Researcher: This site on a Treponema YopX protein domain-containing protein mixes greasy and charged side chains across a helix and several strands. A nanobody must cover them while compensating for any polar groups it shields from water.

The target is: MKNFKQYQYRRIMTKENKVADGDYKIEDSVTIRVKNGFLNDTTDEEGNLLPAIETTDGTHIEHWKNGVLHCDNEPAVIDHIDNYEEWWHNGLQVPSKK

The starting nanobody is: QWQLVESGGGLVQAGGSLRLSCTASGFLSRVREMGWYRQTAGNEREWVAFIDRFRLAEYADSVKGRFTISRDNAKNTVYLQMNSLKPEDTAVYYCAAAVLRNGRVSDGYDYWGQGTPVTVSS

Computed backbone of the complex, before any changes:
């Protein structure tokens, strides 16, 4: 198999990658955030939440905590193109709270 | 439970086009990433393209500008539009998919189709 490990985005998406902390904008279409060596939500200087993954056009958003999908009171995955949500807590998919 | 079925392969003249489809039985929207690979006799499978569920697409250098991958979650289908085909694109094309496990993306693909042959004649 020609592996995904050659691509910076794929290396970030696996728990075994070694990408430095920071915000990674890929092909001007998606931003991926790494904190403490993991995919993670972060905060800006004003304290506003920045999702671990968000498309530039705002159509797809994902919340991650220490390398797993997670969001306490909101869907961890929101997609406005295909109109779906997924609820995840500490890497486990859970029923919608809505 | 999970099954990937490719279609759309065939014989085409150089410079022509084909559109491959890969339909997942099950939940394509739960599929994190989908890719296309190809294989010629006596060689290992070669990565061609992938797309994730937020539609970031990436391509092998040999197909950039000629191939386009896209995704239709309502139909549980991923497409590979192949334009400006060359004889060296002749191969069996395989669809592959990765799902989340414990909220994480694995290092490899979890599911593979059986392949659809593509022959590009000169």
């Amino acid at each position: 198999m020609k592996n995904f490990k050659q691509y910076q985005y794929r290396r970030i998406m696996t728990k075994e990658n070694k990408v430095a902390d920071g915000d990674y904008k890929i092909e001007d279409s998606v931003t991926i955030r790494v904190k403490n060596g993991f995919l993670n939500d972060t905060t800006d200087e004003e304290g506003n939440l920045l999702p671990a993954i968000e498309t530039t056009d705002g159509t797809h958003i994902e919340h991650w905590k220490n390398g797993v999908l997670h969001c306490d009171n909101e869907p961890a995955v929101i997609d406005h193109i295909d109109n779906y949500e997924e609820w995840w807590h500490n890497g486990l998919q859970v029923p919608s709270k809505k | 439970q999970w099954q990937l079925v490719e279609s759309g392969g065939g014989l085409v003249q150089a410079g022509g086009s084909l559109r491959l489809s890969c339909t997942a039985s099950g939940f394509l929207s739960r599929v994190r990433e989908m890719g296309w690979y190809r294989q010629t006799a006596g060689n290992e499978r070669e990565w061609v393209a992938f797309i994730d569920r937020f539609r970031l697409a990436e391509y092998a250098d040999s197909v950039k500008g000629r191939f386009t991958i896209s995704r239709d979650n309502a139909k549980n289908t991923v497409y590979l539009q192949m334009n400006s085909l060359k004889p060296e694109d002749t191969a069996v094309y395989y669809c592959a998919a990765a799902v989340l496990r414990n909220g994480r993306v694995s290092d490899g693909y979890d599911y593979w189709g059986q392949g659809t042959p593509v022959t590009v004649s000169s």

Modeller: Every structure and binding outcome here is computed, with nothing measured. Numbering runs sequentially along each chain rather than by antibody convention. Each mutant is built on and compared with the reference, the best design so far.

Researcher: In the binder's CDR3, V105 rests against target M13. Does V105I leave binding unchanged?

Modeller: Yes, predicted binding is about the same, so the reference stays. Isoleucine also meets target M13, and its extra carbon seems to add little.

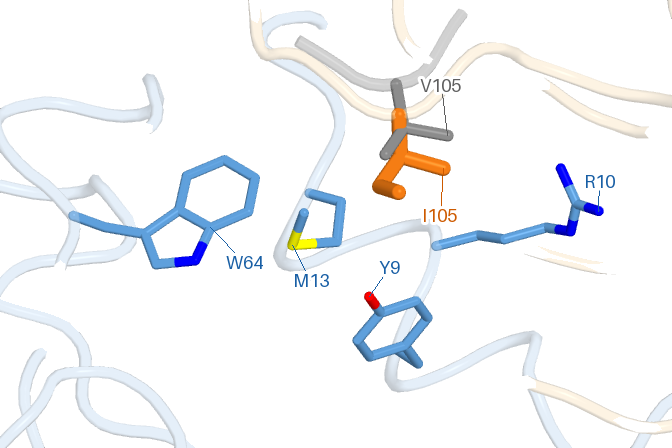
V105I near target Y9, R10, M13 and W64, with the old side chain gray, the new orange and the target's residues blue. Dashes in these pictures mark polar contacts in a single prediction; a bond that most other predictions lack is treated as absent in the text.

Researcher: R32 in CDR1 forms a salt bridge with target E62. Is R32G harmful or helpful?

Modeller: Neither, by the prediction. Glycine makes no lasting contact, which suggests that this bridge is dispensable.

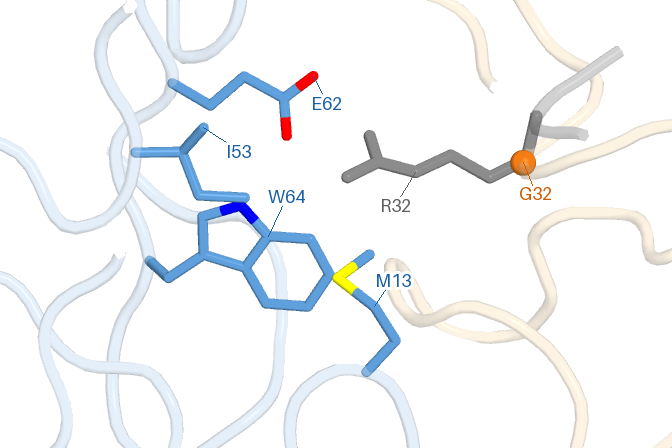
R32G beside target M13, I53, E62 and W64.

Researcher: L56 in CDR2 lies against target Y9 and I26. D107 in CDR3 hydrogen-bonds through its backbone to target R10, near the similarly charged target E16. Does L56V/D107W make a better binder?

Modeller: No, a worse one is predicted. V56 only grazes target S29, W107 leans on target R10 and T14, and the binder shifts. Lost contacts with target Y9 may matter, but neither mutation can be blamed alone.

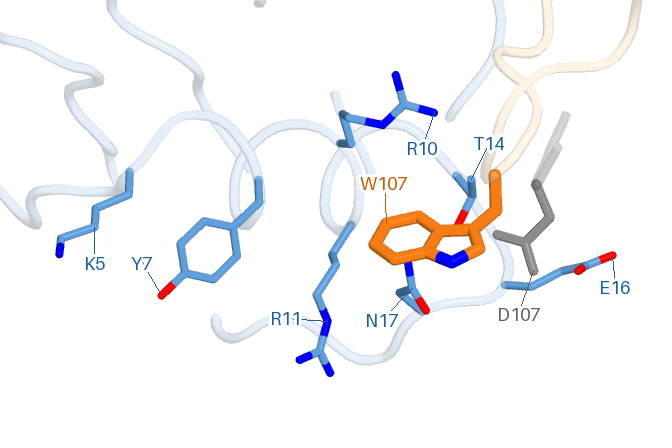
D107W with target residues including R10, T14 and E16.

Researcher: S29 in CDR1 lightly brushes target Y84 and E86. Is the S29F mutant worse at binding than the reference?

Modeller: Yes, it is predicted to be worse. Phenylalanine finds no stable partner, the binder moves, and binder R53 loses its bridge to target E86. The ring may be too bulky here.

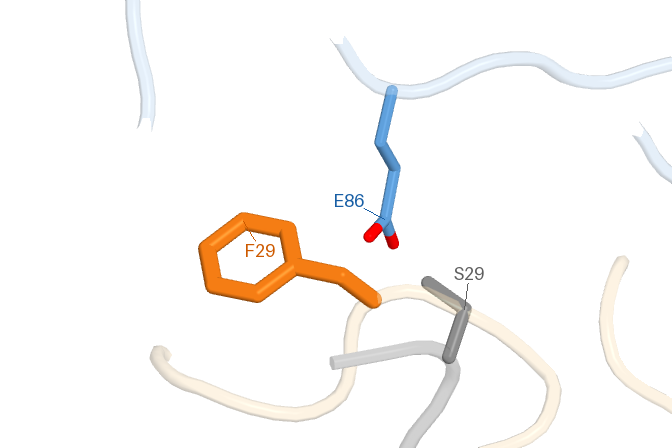
S29F beside target E86.

Researcher: Binder R32 pairs with target E62, while F54 in CDR2 nestles among target Y9, V30, I53 and H60. Does R32H/F54Y leave binding unchanged?

Modeller: Yes, essentially unchanged in the model. H32 hardly reaches the target, while Y54 contacts target M13, I53 and H60 and hydrogen-bonds to target E62. Keeping an aromatic ring probably preserves the fit.

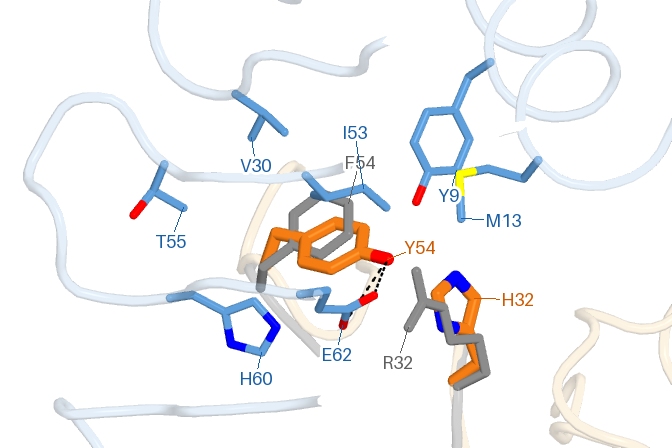
R32H/F54Y with target residues including Y9, M13, I53, H60 and E62.

Researcher: Binder S29 skims target Y84 and E86, and R53 in CDR2 bridges target E62 and E86. Is S29F/R53Y harmful or helpful?

Modeller: Very harmful, the prediction suggests. No reliable bound arrangement emerges, so contacts cannot explain it. Losing the arginine's charge may compound the cost of S29F.

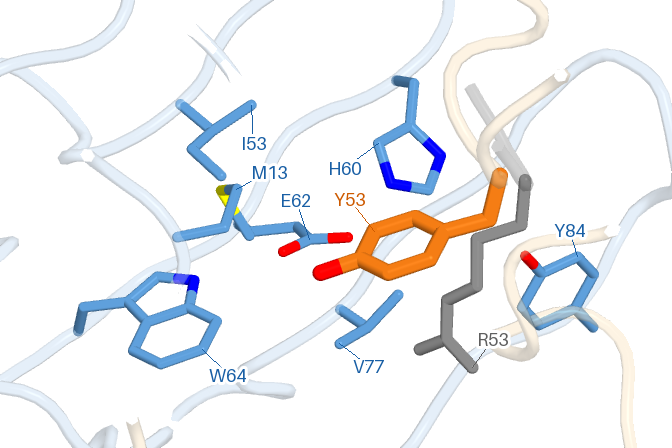
R53Y laid onto the reference's pose, with target residues including H60, E62, V77 and Y84.

Researcher: Binder R32 still bridges target E62, and N102 in CDR3 just reaches target V68 and G91. Does R32Y/N102E make a better binder?

Modeller: Yes, it is predicted to, and it becomes the reference. Y32 lies against target M13, E62 and W64 and hydrogen-bonds to that glutamate, while binder E102 stays peripheral. The tyrosine's packing is the likelier cause, though the mutations come together.

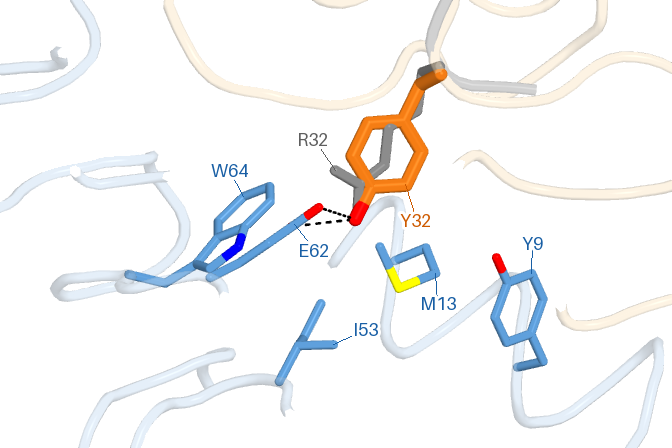
R32Y among target Y9, M13, I53, E62 and W64.

Researcher: Binder R53 bridges target E62 and E86 and now touches target V77. Is the R53W mutant worse than this reference?

Modeller: Yes, its computed binding is far worse. Tryptophan contacts target H60 and Y84 and hydrogen-bonds to target H60 and E62, while binder Y32 loses its hold on that glutamate. A neutral ring apparently cannot replace a positive charge between two acids.

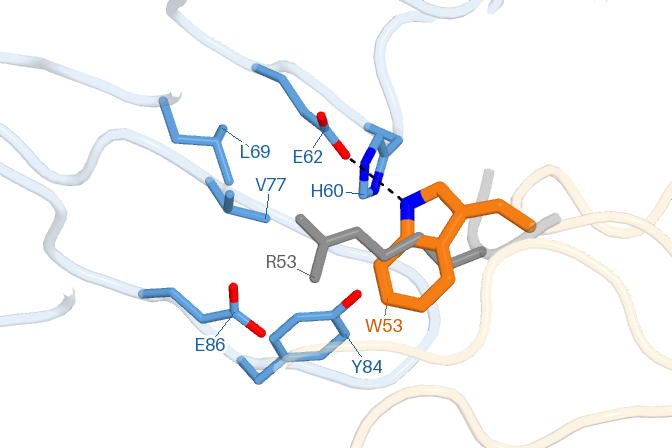
R53W with target residues including H60, E62, Y84 and E86.

Researcher: D52 in CDR2 touches target Y9 and hydrogen-bonds to it. Does D52T leave binding unchanged?

Modeller: No, predicted binding rises greatly, making this the reference. Threonine keeps the packing without the hydrogen bond. Binder Y32 now reaches target Y9, and binder S29 engages target E86 and Q93. Plausibly, stripping water from a carboxylate costs more here than its hydrogen bond repays.

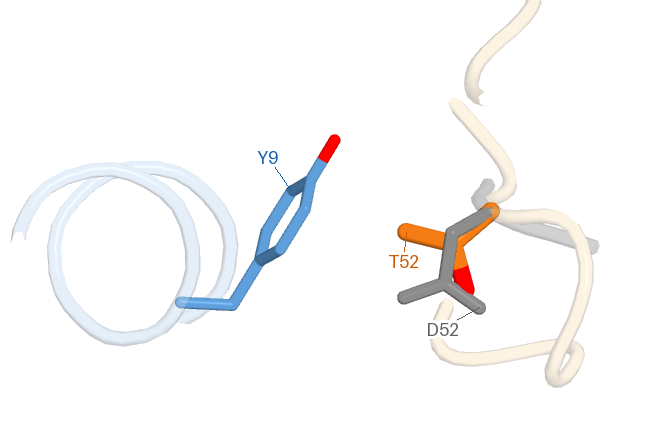
D52T beside target Y9.

Researcher: So binder S29 sits against target E86 and hydrogen-bonds to target Q93. Is S29M harmful or helpful?

Modeller: Very harmful, according to the model. Methionine holds neither contact, the binder shifts, and binder Y32 loses its packing against target Y9 and M13. As with phenylalanine, size may be the problem.

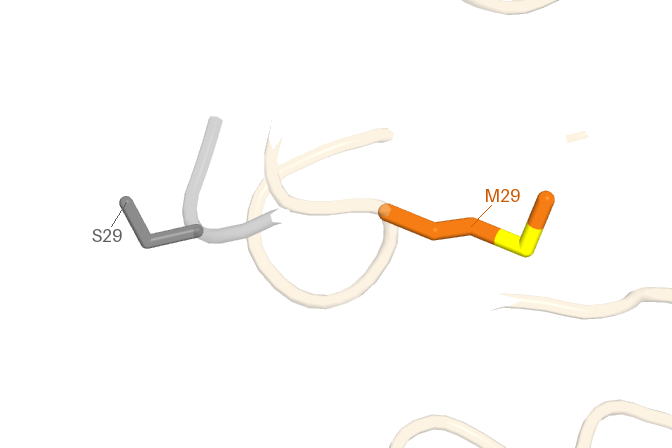
S29M, with the old binder laid onto the new pose and no target residue close enough to draw.

Researcher: Binder E102 only brushes target V68. Does E102G make a better binder?

Modeller: No, it is predicted to be no different, and the reference keeps E102. Glycine has no steady partner. The glutamate thus seems expendable, which points to R32Y as the source of that pair's gain.

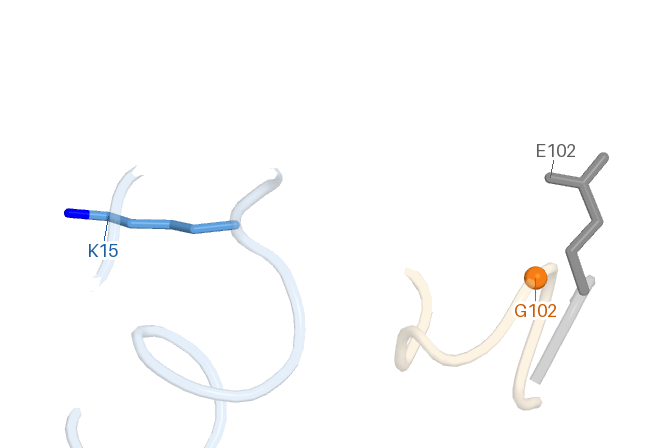
E102G near target K15.

Researcher: G108 in CDR3 grazes target R10. Is the G108Q mutant worse than the reference?

Modeller: No, it is modelled as equivalent and is not carried forward. Glutamine also just grazes target R10, so the added side chain probably contributes little.

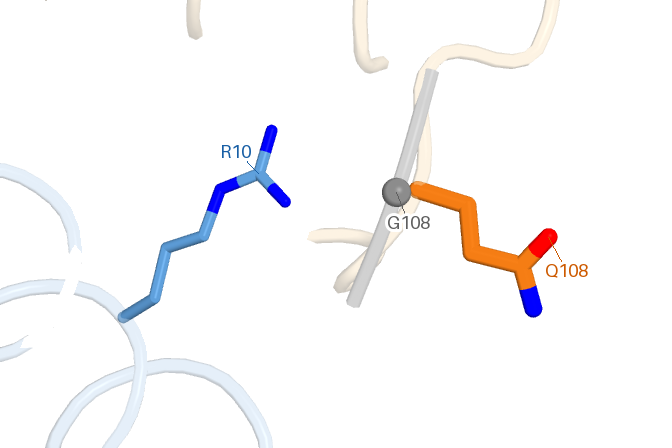
G108Q beside target R10.

Researcher: E33 in CDR1 bridges target R10 and hydrogen-bonds to target Q6 and Y9. Binder R53 bridges target E62 and E86 while lying along target H60 and V77. Does E33V/R53M leave binding unchanged?

Modeller: No, predicted binding falls sharply. V33 scarcely reaches target R10, and M53 keeps the packing but neither bridge. Lost charge pairing is the likely cause, though each mutation's share is unknown.

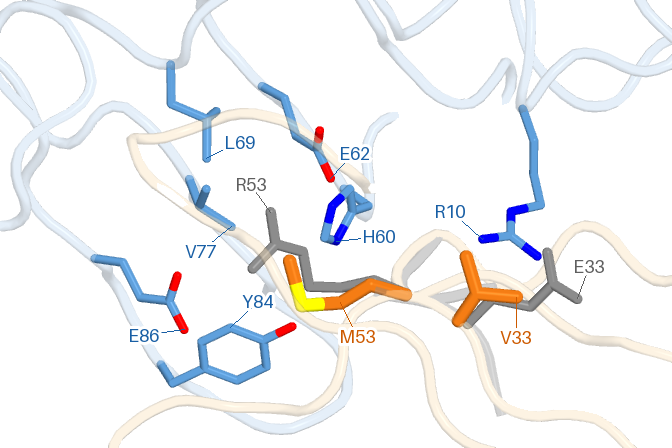
E33V/R53M with target residues including R10, H60, E62, V77 and E86.

Researcher: In CDR2, L56 covers target K5, Y9 and I26, and E58 rests on target N3 and K5. Is L56D/E58N harmful or helpful?

Modeller: Severely harmful, by the prediction. D56 retains only target I26, and N58 just brushes target Q6. Both mutants that replace this leucine lose its contact with target Y9, hinting that its greasy reach matters, but neither isolates it.

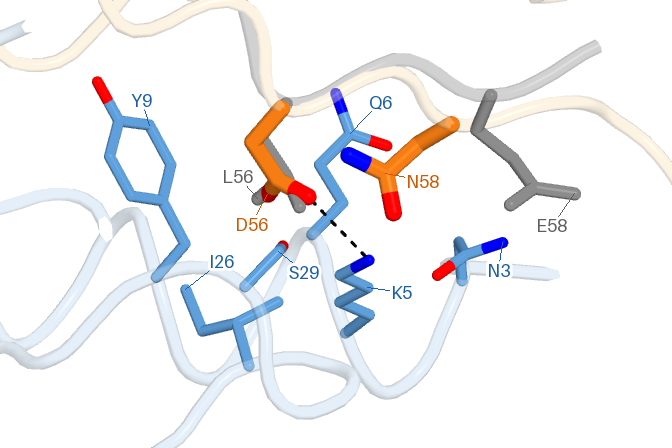
L56D/E58N with target residues including N3, K5, Q6, Y9 and I26.

Researcher: Binder F54 sits among target Y9, V30, I53 and H60. Does F54K make a better binder?

Modeller: No, a far worse one is expected. The modelled complex is too uncertain to show contacts, but a charged amine presumably suits this largely hydrophobic patch poorly, whereas phenylalanine and tyrosine can cover it.

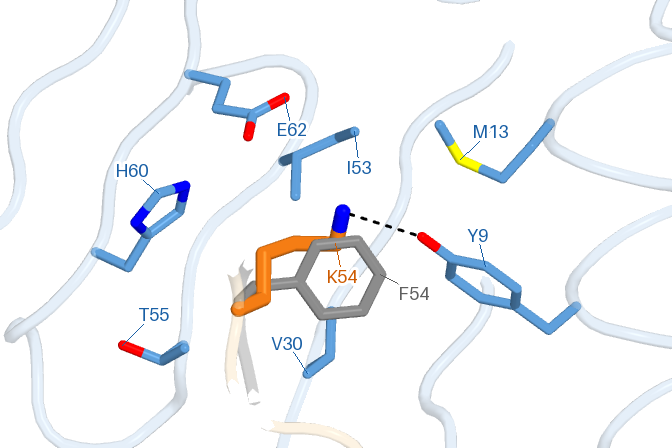
F54K with target residues including Y9, V30, I53 and H60.

Researcher: Binder S29 meets target E86 and Q93, and binder R53 pairs with target E62 and E86. Is the S29D/R53Y mutant worse than the reference?

Modeller: Yes, it is computed to be worse. D29 has no lasting contact. Y53 touches target H60 and hydrogen-bonds to target Y84 and E86, but cannot form salt bridges. Making the binder more negative near these acids probably hurts, through either mutation or both.

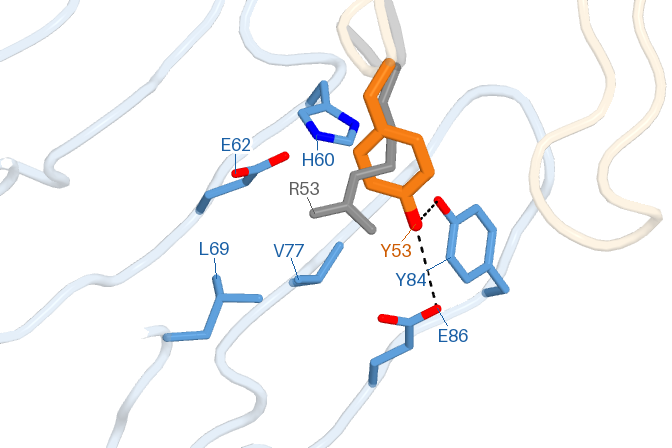
R53Y with target residues including H60, E62, Y84 and E86.

Researcher: F50 in CDR2 lies across target K5, Q6 and Y9. Does F50D leave binding unchanged?

Modeller: No, predicted binding goes down. Aspartate makes no stable contact, and binder Y32 and F54 both lose touch with target Y9. The phenylalanine likely helps seat the binder against the helix.

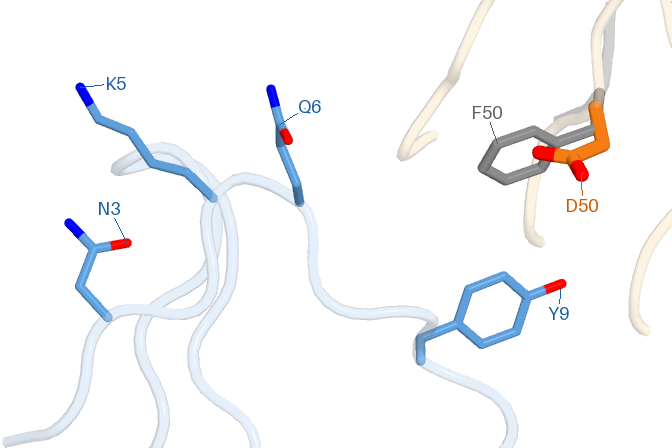
F50D near target N3, K5, Q6 and Y9.

Researcher: Which design ranks highest overall?

Modeller: The one carrying R32Y/D52T/N102E. It is predicted to bind far better than the start, with a confidently modelled interface.

Its sequence is: QWQLVESGGGLVQAGGSLRLSCTASGFLSRVYEMGWYRQTAGNEREWVAFITRFRLAEYADSVKGRFTISRDNAKNTVYLQMNSLKPEDTAVYYCAAAVLREGRVSDGYDYWGQGTPVTVSS

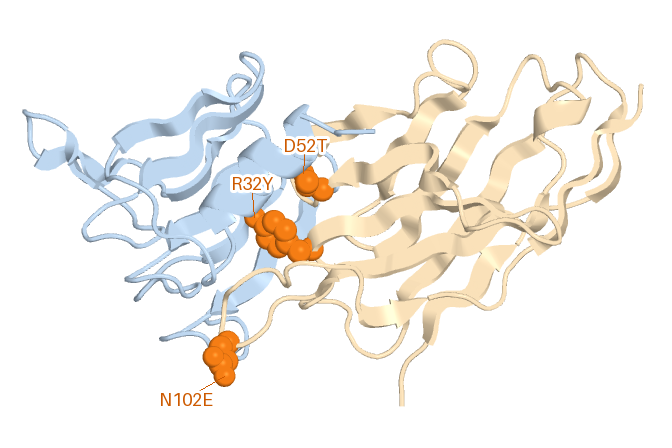
The whole final complex, with the target pale blue, the binder pale orange and the R32Y/D52T/N102E side chains as orange spheres.

Researcher: What does this target want from a binder?

Modeller: The predictions favor an interface carried mainly by CDR1 and CDR2, with uncharged side chains gathered around target Y9. On the binder, that means tyrosine at 32, phenylalanine at 50, threonine at 52, an aromatic ring at 54 and probably leucine at 56. They also favor arginine at 53 to pair with target E62 and E86, a small serine at 29, and perhaps glutamate at 33 facing target R10. Binder positions 102, 105 and 108 tolerate the mutations tried. What the predictions discourage is bulk at 29, losing the positive charge at 53, and placing charged side chains at 50, 52 or 54.